The binder covers the exposed strands of a cobalamin biosynthesis protein from Bacillales (possibly a single domain), along with neighboring loops and the edge of a helix. It is a 73-residue minibinder that presents two strands and a helix to this surface.

Target: MNLEGFSKHLLICNGATCTRNGAEEVTETIREEVKKLELQNEIHTTKTLCNGQCKHGPIVVLYPHGTWYKKMNKEKSEELIRQLKEERSVNLDSELYYHDCKTFKNHESER

Starting binder: SDEEEELVEEGIRLARESGLPVLIRDGDRYFLALPTPNGEVLLVEVEKEEYEETKEFYKKRFGDKVIVLERDS

All structures and outcomes here come from computational prediction and may not reflect real binding. Each variant makes several substitutions in the incumbent, the best binder so far, and is compared with it.

## Variant 1

What happens with Leu20Lys, Asn38Phe, Glu50Ile and Phe57Met?

Prediction: The variant underperforms the starting design in silico by a wide margin. On the binder's second helix, Ile50 cannot make glutamate's salt bridge to target Arg31 or its hydrogen bond to the Lys47 backbone. The pose shifts and Lys20 loses target Asn2. New packing, by loop residue Phe38 on target Phe104 and Met57 on Phe6, apparently cannot compensate.

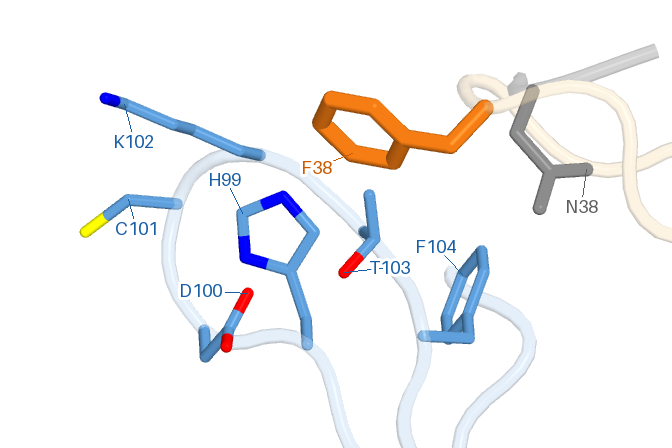
Asn38Phe near target Lys102 and Phe104, with the old side chain gray, the new one orange and target residues blue. Only one of the repeated predictions is pictured each time, with dashes for its possible hydrogen bonds; only those that persist from model to model count as bonds in the text.

## Variant 2

How do Thr36Val, Phe57Trp and Arg61Leu fare?

Prediction: They outperform the start in silico, giving a new incumbent. In a shifted pose, the larger Trp57 ring spans target Lys8, His9 and His44, where phenylalanine reached only His44. Strand residue Val36 settles against target Tyr63, while Leu61 trades a hydrogen bond to the target's Asn41 backbone for packing on Ser7. Broader packing plausibly helps, though no substitution is isolated.

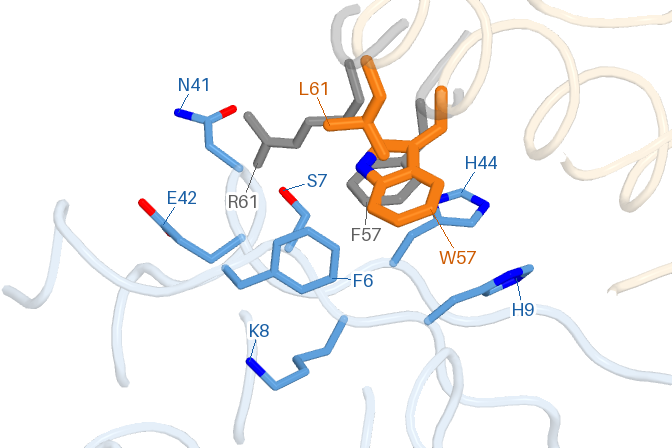
Phe57Trp and Arg61Leu beside target Ser7, Lys8, His9, Asn41 and His44.

## Variant 3

What follows from Val36Tyr, Leu43Phe, Glu49Lys and Phe62Leu?

Prediction: This variant outperforms the incumbent in silico and replaces it. The pose moves again, and Tyr36 extends beyond target Tyr63 to Gly66, His99 and Cys101. The other three new residues make no lasting target contact, so the aromatic ring's reach is a likely, though unproven, explanation.

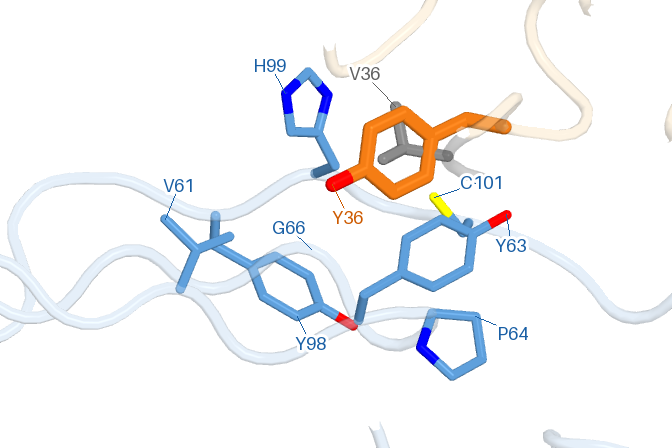
Val36Tyr among target Tyr63, Gly66, His99 and Cys101.

## Variant 4

Where do Leu32Gln, Glu45Asp and Trp57Thr lead?

Prediction: The combination underperforms in silico. The small Thr57 touches target Phe6 and His44 but gives up His9, which may be the cost. Strand position 32 stays peripheral, and Asp45 preserves the backbone hydrogen bond to target Leu49.

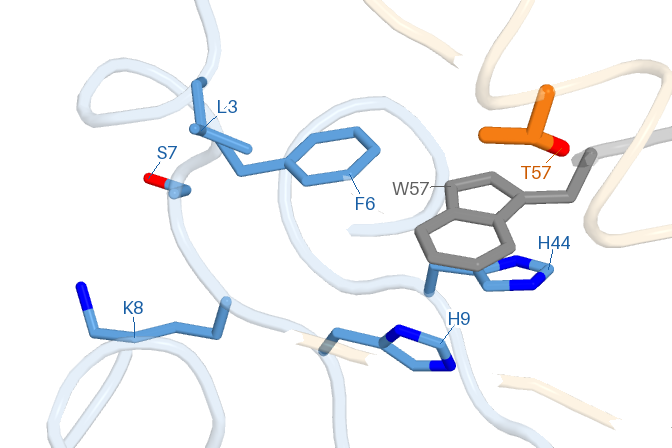
Trp57Thr near target Phe6, His9 and His44.

## Variant 5

What is the effect of Glu9Gln, Glu40Ala and Glu45Gln?

Prediction: The variant roughly matches the incumbent in silico and is not carried forward. Binder position 9 stays off the interface, and Ala40 drops a contact with target His99. Gln45 still pairs with target Leu49 through its backbone, which needs no side-chain charge.

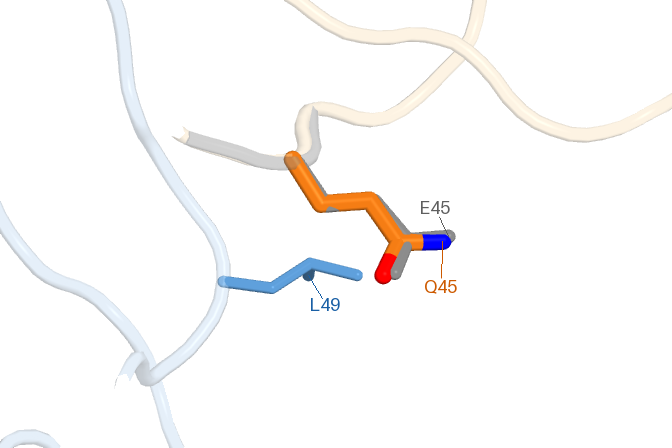
Glu45Gln beside target Leu49.

## Variant 6

How does the binder respond to Leu32Lys, Glu50Leu and Thr54Ile?

Prediction: It underperforms heavily in silico, with no reliable placement on the target. In the incumbent, Glu50 pairs with target Arg31, and Thr54 hydrogen-bonds to target His44 and Thr46. Hydrocarbon side chains can do neither, a plausible cause.

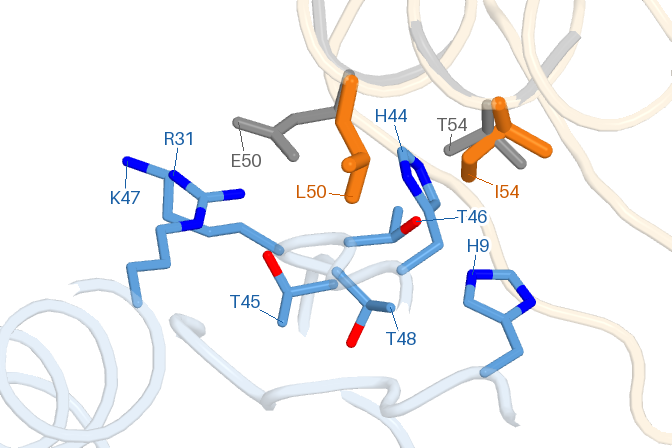
Glu50Leu and Thr54Ile, overlaid on the incumbent's pose, near target Arg31, His44 and Thr46.

## Variant 7

What comes of Pro37Tyr, Glu50Gln, Glu53Tyr and Trp57Ser?

Prediction: In silico, the variant underperforms by far. Gln50 still hydrogen-bonds to target Arg31 but lacks the charge for a salt bridge, and Ser57 falls short of target His9. Tyr53 gains packing on target His44 while binder Thr54 loses its hold there. Tyr37 finds no stable partner.

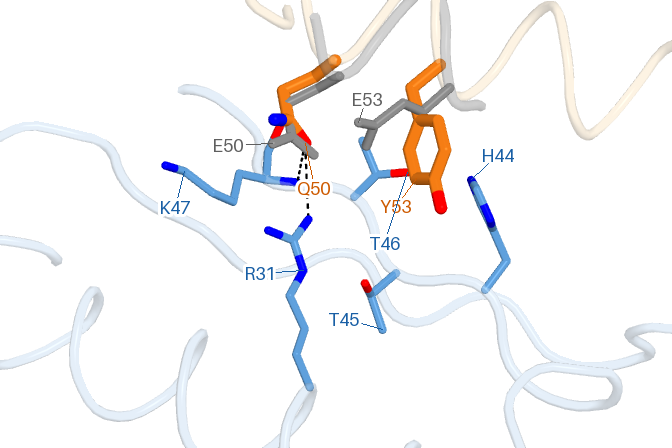
Glu50Gln and Glu53Tyr near target Arg31, His44 and Lys47.

## Variant 8

And with Val44Thr, Thr54Tyr and Trp57Thr?

Prediction: These underperform sharply in silico. Tyr54 lies against target His9 and forfeits threonine's hydrogen bonds to His44 and Thr46. Binder positions 57 and 58 both lose His9, suggesting that the bulky newcomer disturbs the helix's fit. Thr44 still rests on target Thr48.

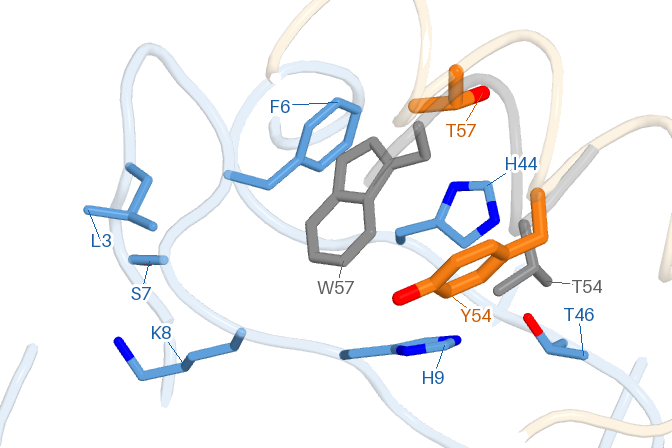
Trp57Thr and Thr54Tyr near target His9, His44 and Thr46.

## Variant 9

What do Glu45Leu, Glu50Arg and Glu53Pro bring?

Prediction: The result underperforms severely in silico. Arg50 reaches the target's Thr45 backbone but puts positive charge beside Arg31, probably turning attraction into repulsion. Pro53 may also strain the helix, while Leu45 keeps the backbone pairing.

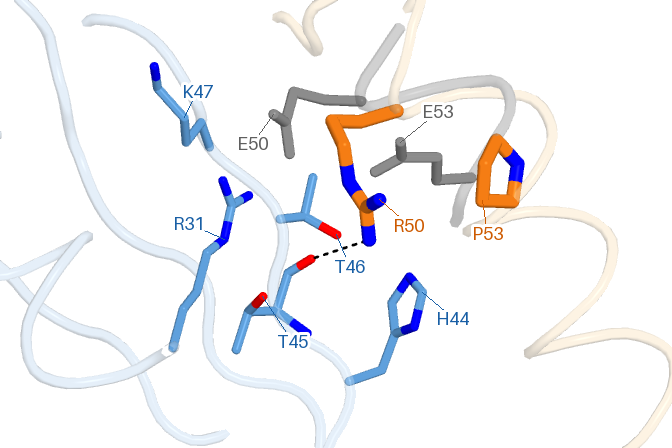
Glu50Arg and Glu53Pro near target Arg31, His44 and Thr45.

## Variant 10

How do Pro37Leu, Leu42Tyr, Glu45Leu and Val46Phe compare?

Prediction: Together they underperform in silico. On the binder's third strand, Tyr42 keeps target Trp68, adds Leu11 and Val61, and hydrogen-bonds to Asn51. However, Phe46 contacts target Thr46 instead of Thr48, and binder Glu47 leaves target Leu49. Extra contacts do not guarantee a better design.

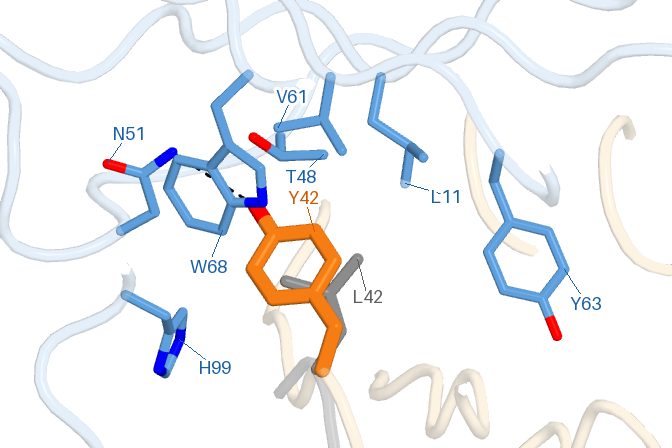
Leu42Tyr among target Leu11, Asn51, Val61 and Trp68.

## Variant 11

What results from Tyr36His, Glu47Gln, Glu53Tyr and Thr54Glu?

Prediction: The variant underperforms greatly in silico. In an altered pose, His36 hydrogen-bonds to the target's Pro64 backbone and abandons tyrosine's broad footprint, one possible cause. Glu54 retains the hydrogen bonds to target His44 and Thr46, Tyr53 packs on His44, and Gln47 stays on target Leu49.

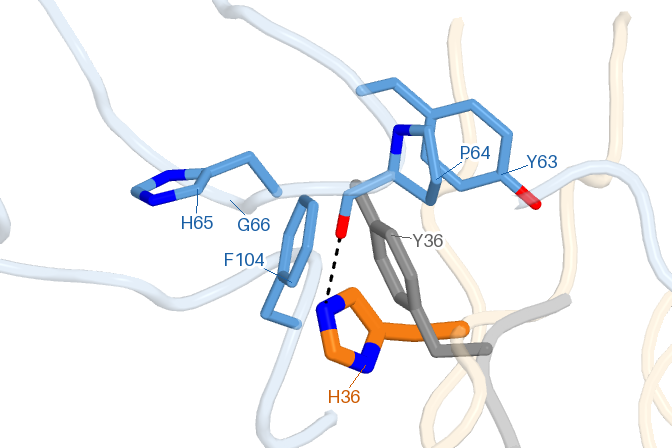
Tyr36His near target Tyr63, Pro64 and Gly66, with the incumbent overlaid on the new pose.

## Variant 12

What about Leu34Trp, Val44Thr and Glu53His?

Prediction: This set underperforms in silico by a large margin. Strand residue Trp34 keeps target Leu11 and Tyr63 and adds His9, Thr44 stays on target Thr48, and His53 only grazes the target. Binder Glu47 loses target Leu49, but the contacts hardly explain so large a drop.

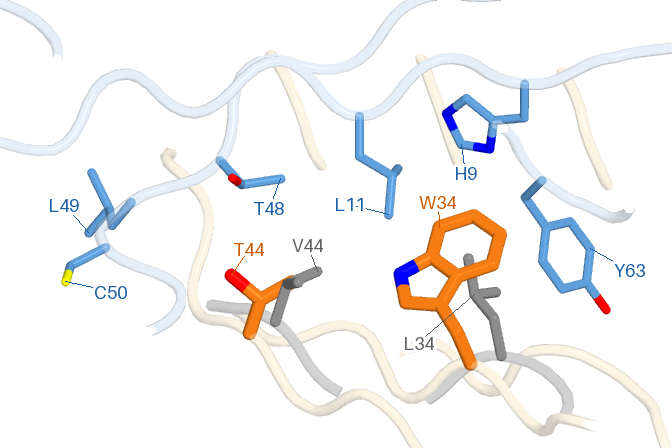
Leu34Trp and Val44Thr near target His9, Leu11, Thr48 and Tyr63.

## Variant 13

How does the design do with Pro35Arg, Tyr36Trp, Glu45Ala and Glu50Asn?

Prediction: It underperforms in silico. Trp36 packs widely, exchanging target His99 and Cys101 for Val61, Trp68 and Phe104, and binder positions 35 and 45 keep their backbone bonds. The shorter, neutral Asn50 loses target Arg31, perhaps the main liability.

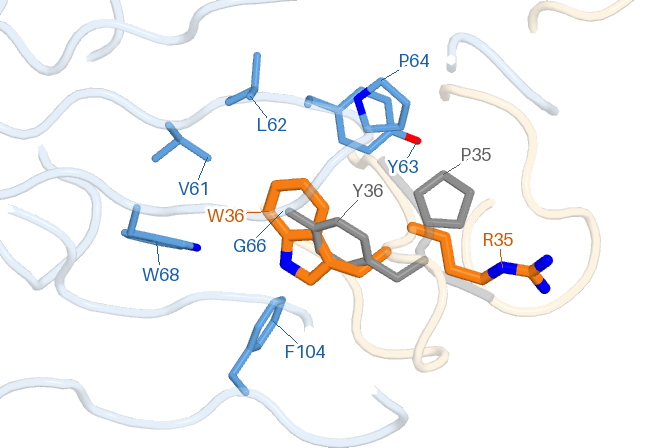
Tyr36Trp and Pro35Arg near target Val61, Tyr63, Trp68 and Phe104.

## Variant 14

What changes with Tyr36Met, Val44Thr, Trp57Glu and Tyr58His?

Prediction: The variant underperforms steeply in silico. Met36 keeps target Tyr63 and Gly66 but misses His99 and Cys101. Target His9 loses both its packing against binder position 57 and its hydrogen bond with position 58. Replacing three large aromatics probably weakens two patches at once.

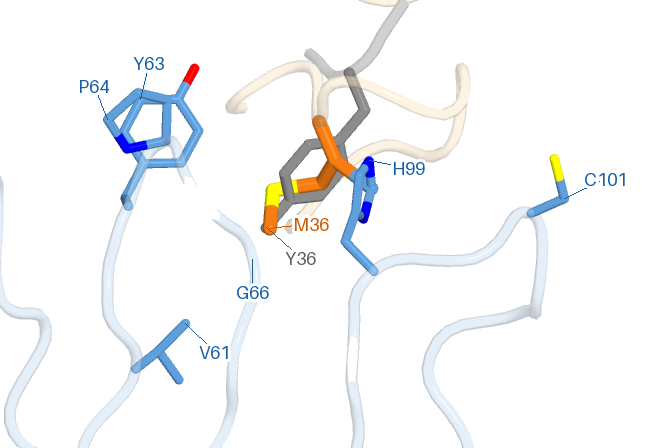
Tyr36Met near target Tyr63, Gly66, His99 and Cys101.

## Variant 15

Where do Tyr36Ala, Glu50Asn, Tyr58His and Leu62Met leave the binder?

Prediction: It underperforms in silico, trailing far behind. Ala36 only brushes target Tyr63, Asn50 forms no salt bridge, and His58 scarcely reaches target His9. The pose shifts, and Met62's new contact with target Asn2 seems little compensation.

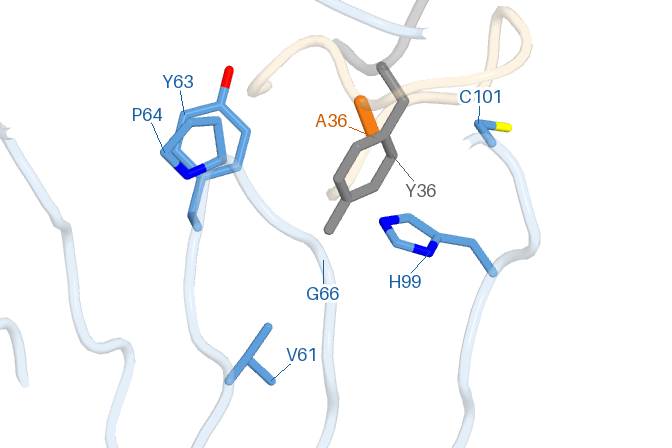
Tyr36Ala near target Tyr63, Gly66, His99 and Cys101.

## Variant 16

What is the outcome of Leu34Arg, Glu45Asp and Leu62Phe?

Prediction: The variant underperforms drastically in silico, and its position on the target is uncertain. Leu34 had nestled against target Leu11 and Tyr63, a hydrophobic spot ill suited to a charge. Arg34 is the leading suspect, since Asp45 and Phe62 each appeared in earlier designs that held a pose.

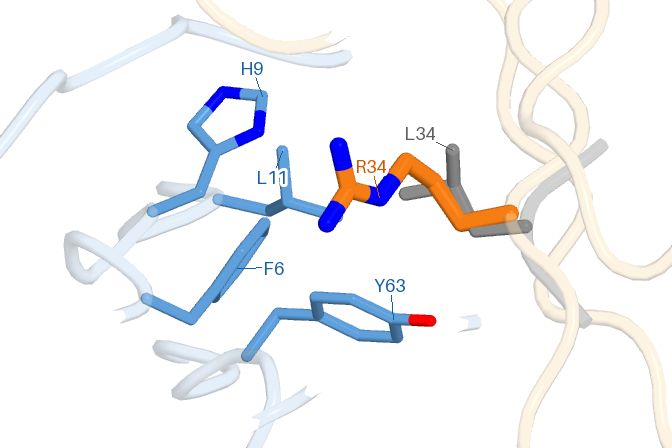
Leu34Arg near target Leu11 and Tyr63.

## Variant 17

How do Leu34Tyr, Pro35Leu, Glu40Asp and Leu62Arg play out?

Prediction: They underperform in silico by a wide gap. Tyr34 keeps leucine's partners, but the pose moves and Leu35 loses the backbone hydrogen bond to target Tyr63, perhaps because the larger ring displaces the strand. Asp40 swaps target His99 for Lys105, and Arg62 hardly meets the target.

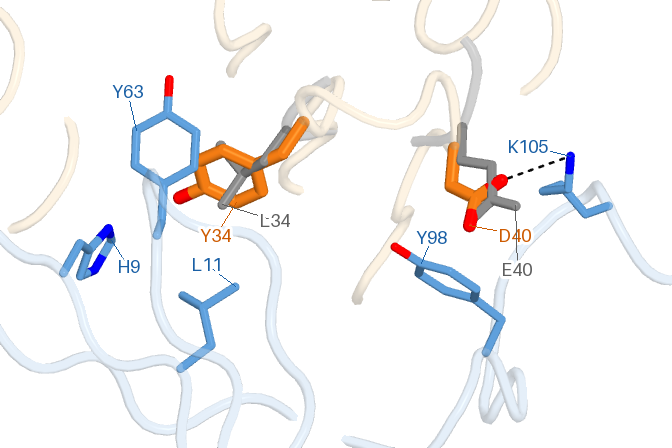
Leu34Tyr and Glu40Asp near target Leu11, Tyr63 and Lys105, with the incumbent overlaid on the new pose.

## What the predictions favor

Variant 3 is the best overall, outperforming the start in silico with a confidently modelled interface. It carries Thr36Tyr, Leu43Phe, Glu49Lys, Phe57Trp, Arg61Leu and Phe62Leu.

Final binder: SDEEEELVEEGIRLARESGLPVLIRDGDRYFLALPYPNGEVLFVEVEKKEYEETKEWYKKLLGDKVIVLERDS

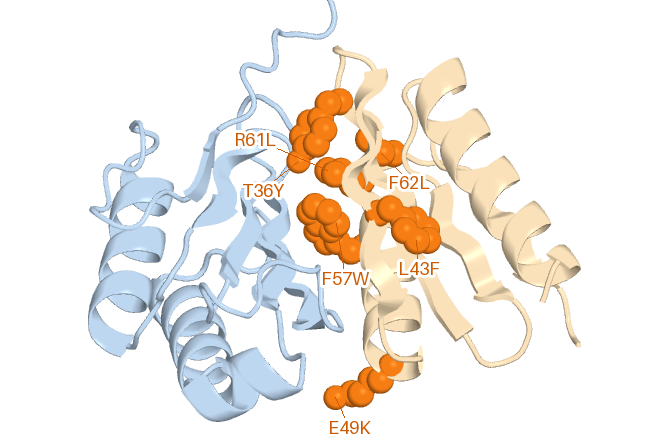
The final complex, with the target pale blue, the binder pale orange and side chains that differ from the start as orange spheres.

Because substitutions always came in groups, each preference is an inference. On the binder's strands, the predictions favor Leu34 against target Leu11 and Tyr63, and a large aromatic, Tyr36, reaching from Tyr63 to His99 and Cys101. Compact hydrophobic side chains suit positions 42, 44 and 46, over target Trp68 and Thr48. Positions 35 and 45 supply backbone hydrogen bonds, and the bond at 45 survives varied side chains.

On the binder's second helix, they favor acidic Glu50 opposite target Arg31, and small, polar Thr54 bonding to target His44 and Thr46. Trp57 and Tyr58 provide aromatic cover for target His9, and Leu61 packs near the target's N-terminus.

The changes to avoid are charge or extra bulk at 34, neutral or positive residues at 50, and smaller side chains at 36, 57 and 58. Every variant that replaced Val44 or Thr54 also fared much worse in the predictions.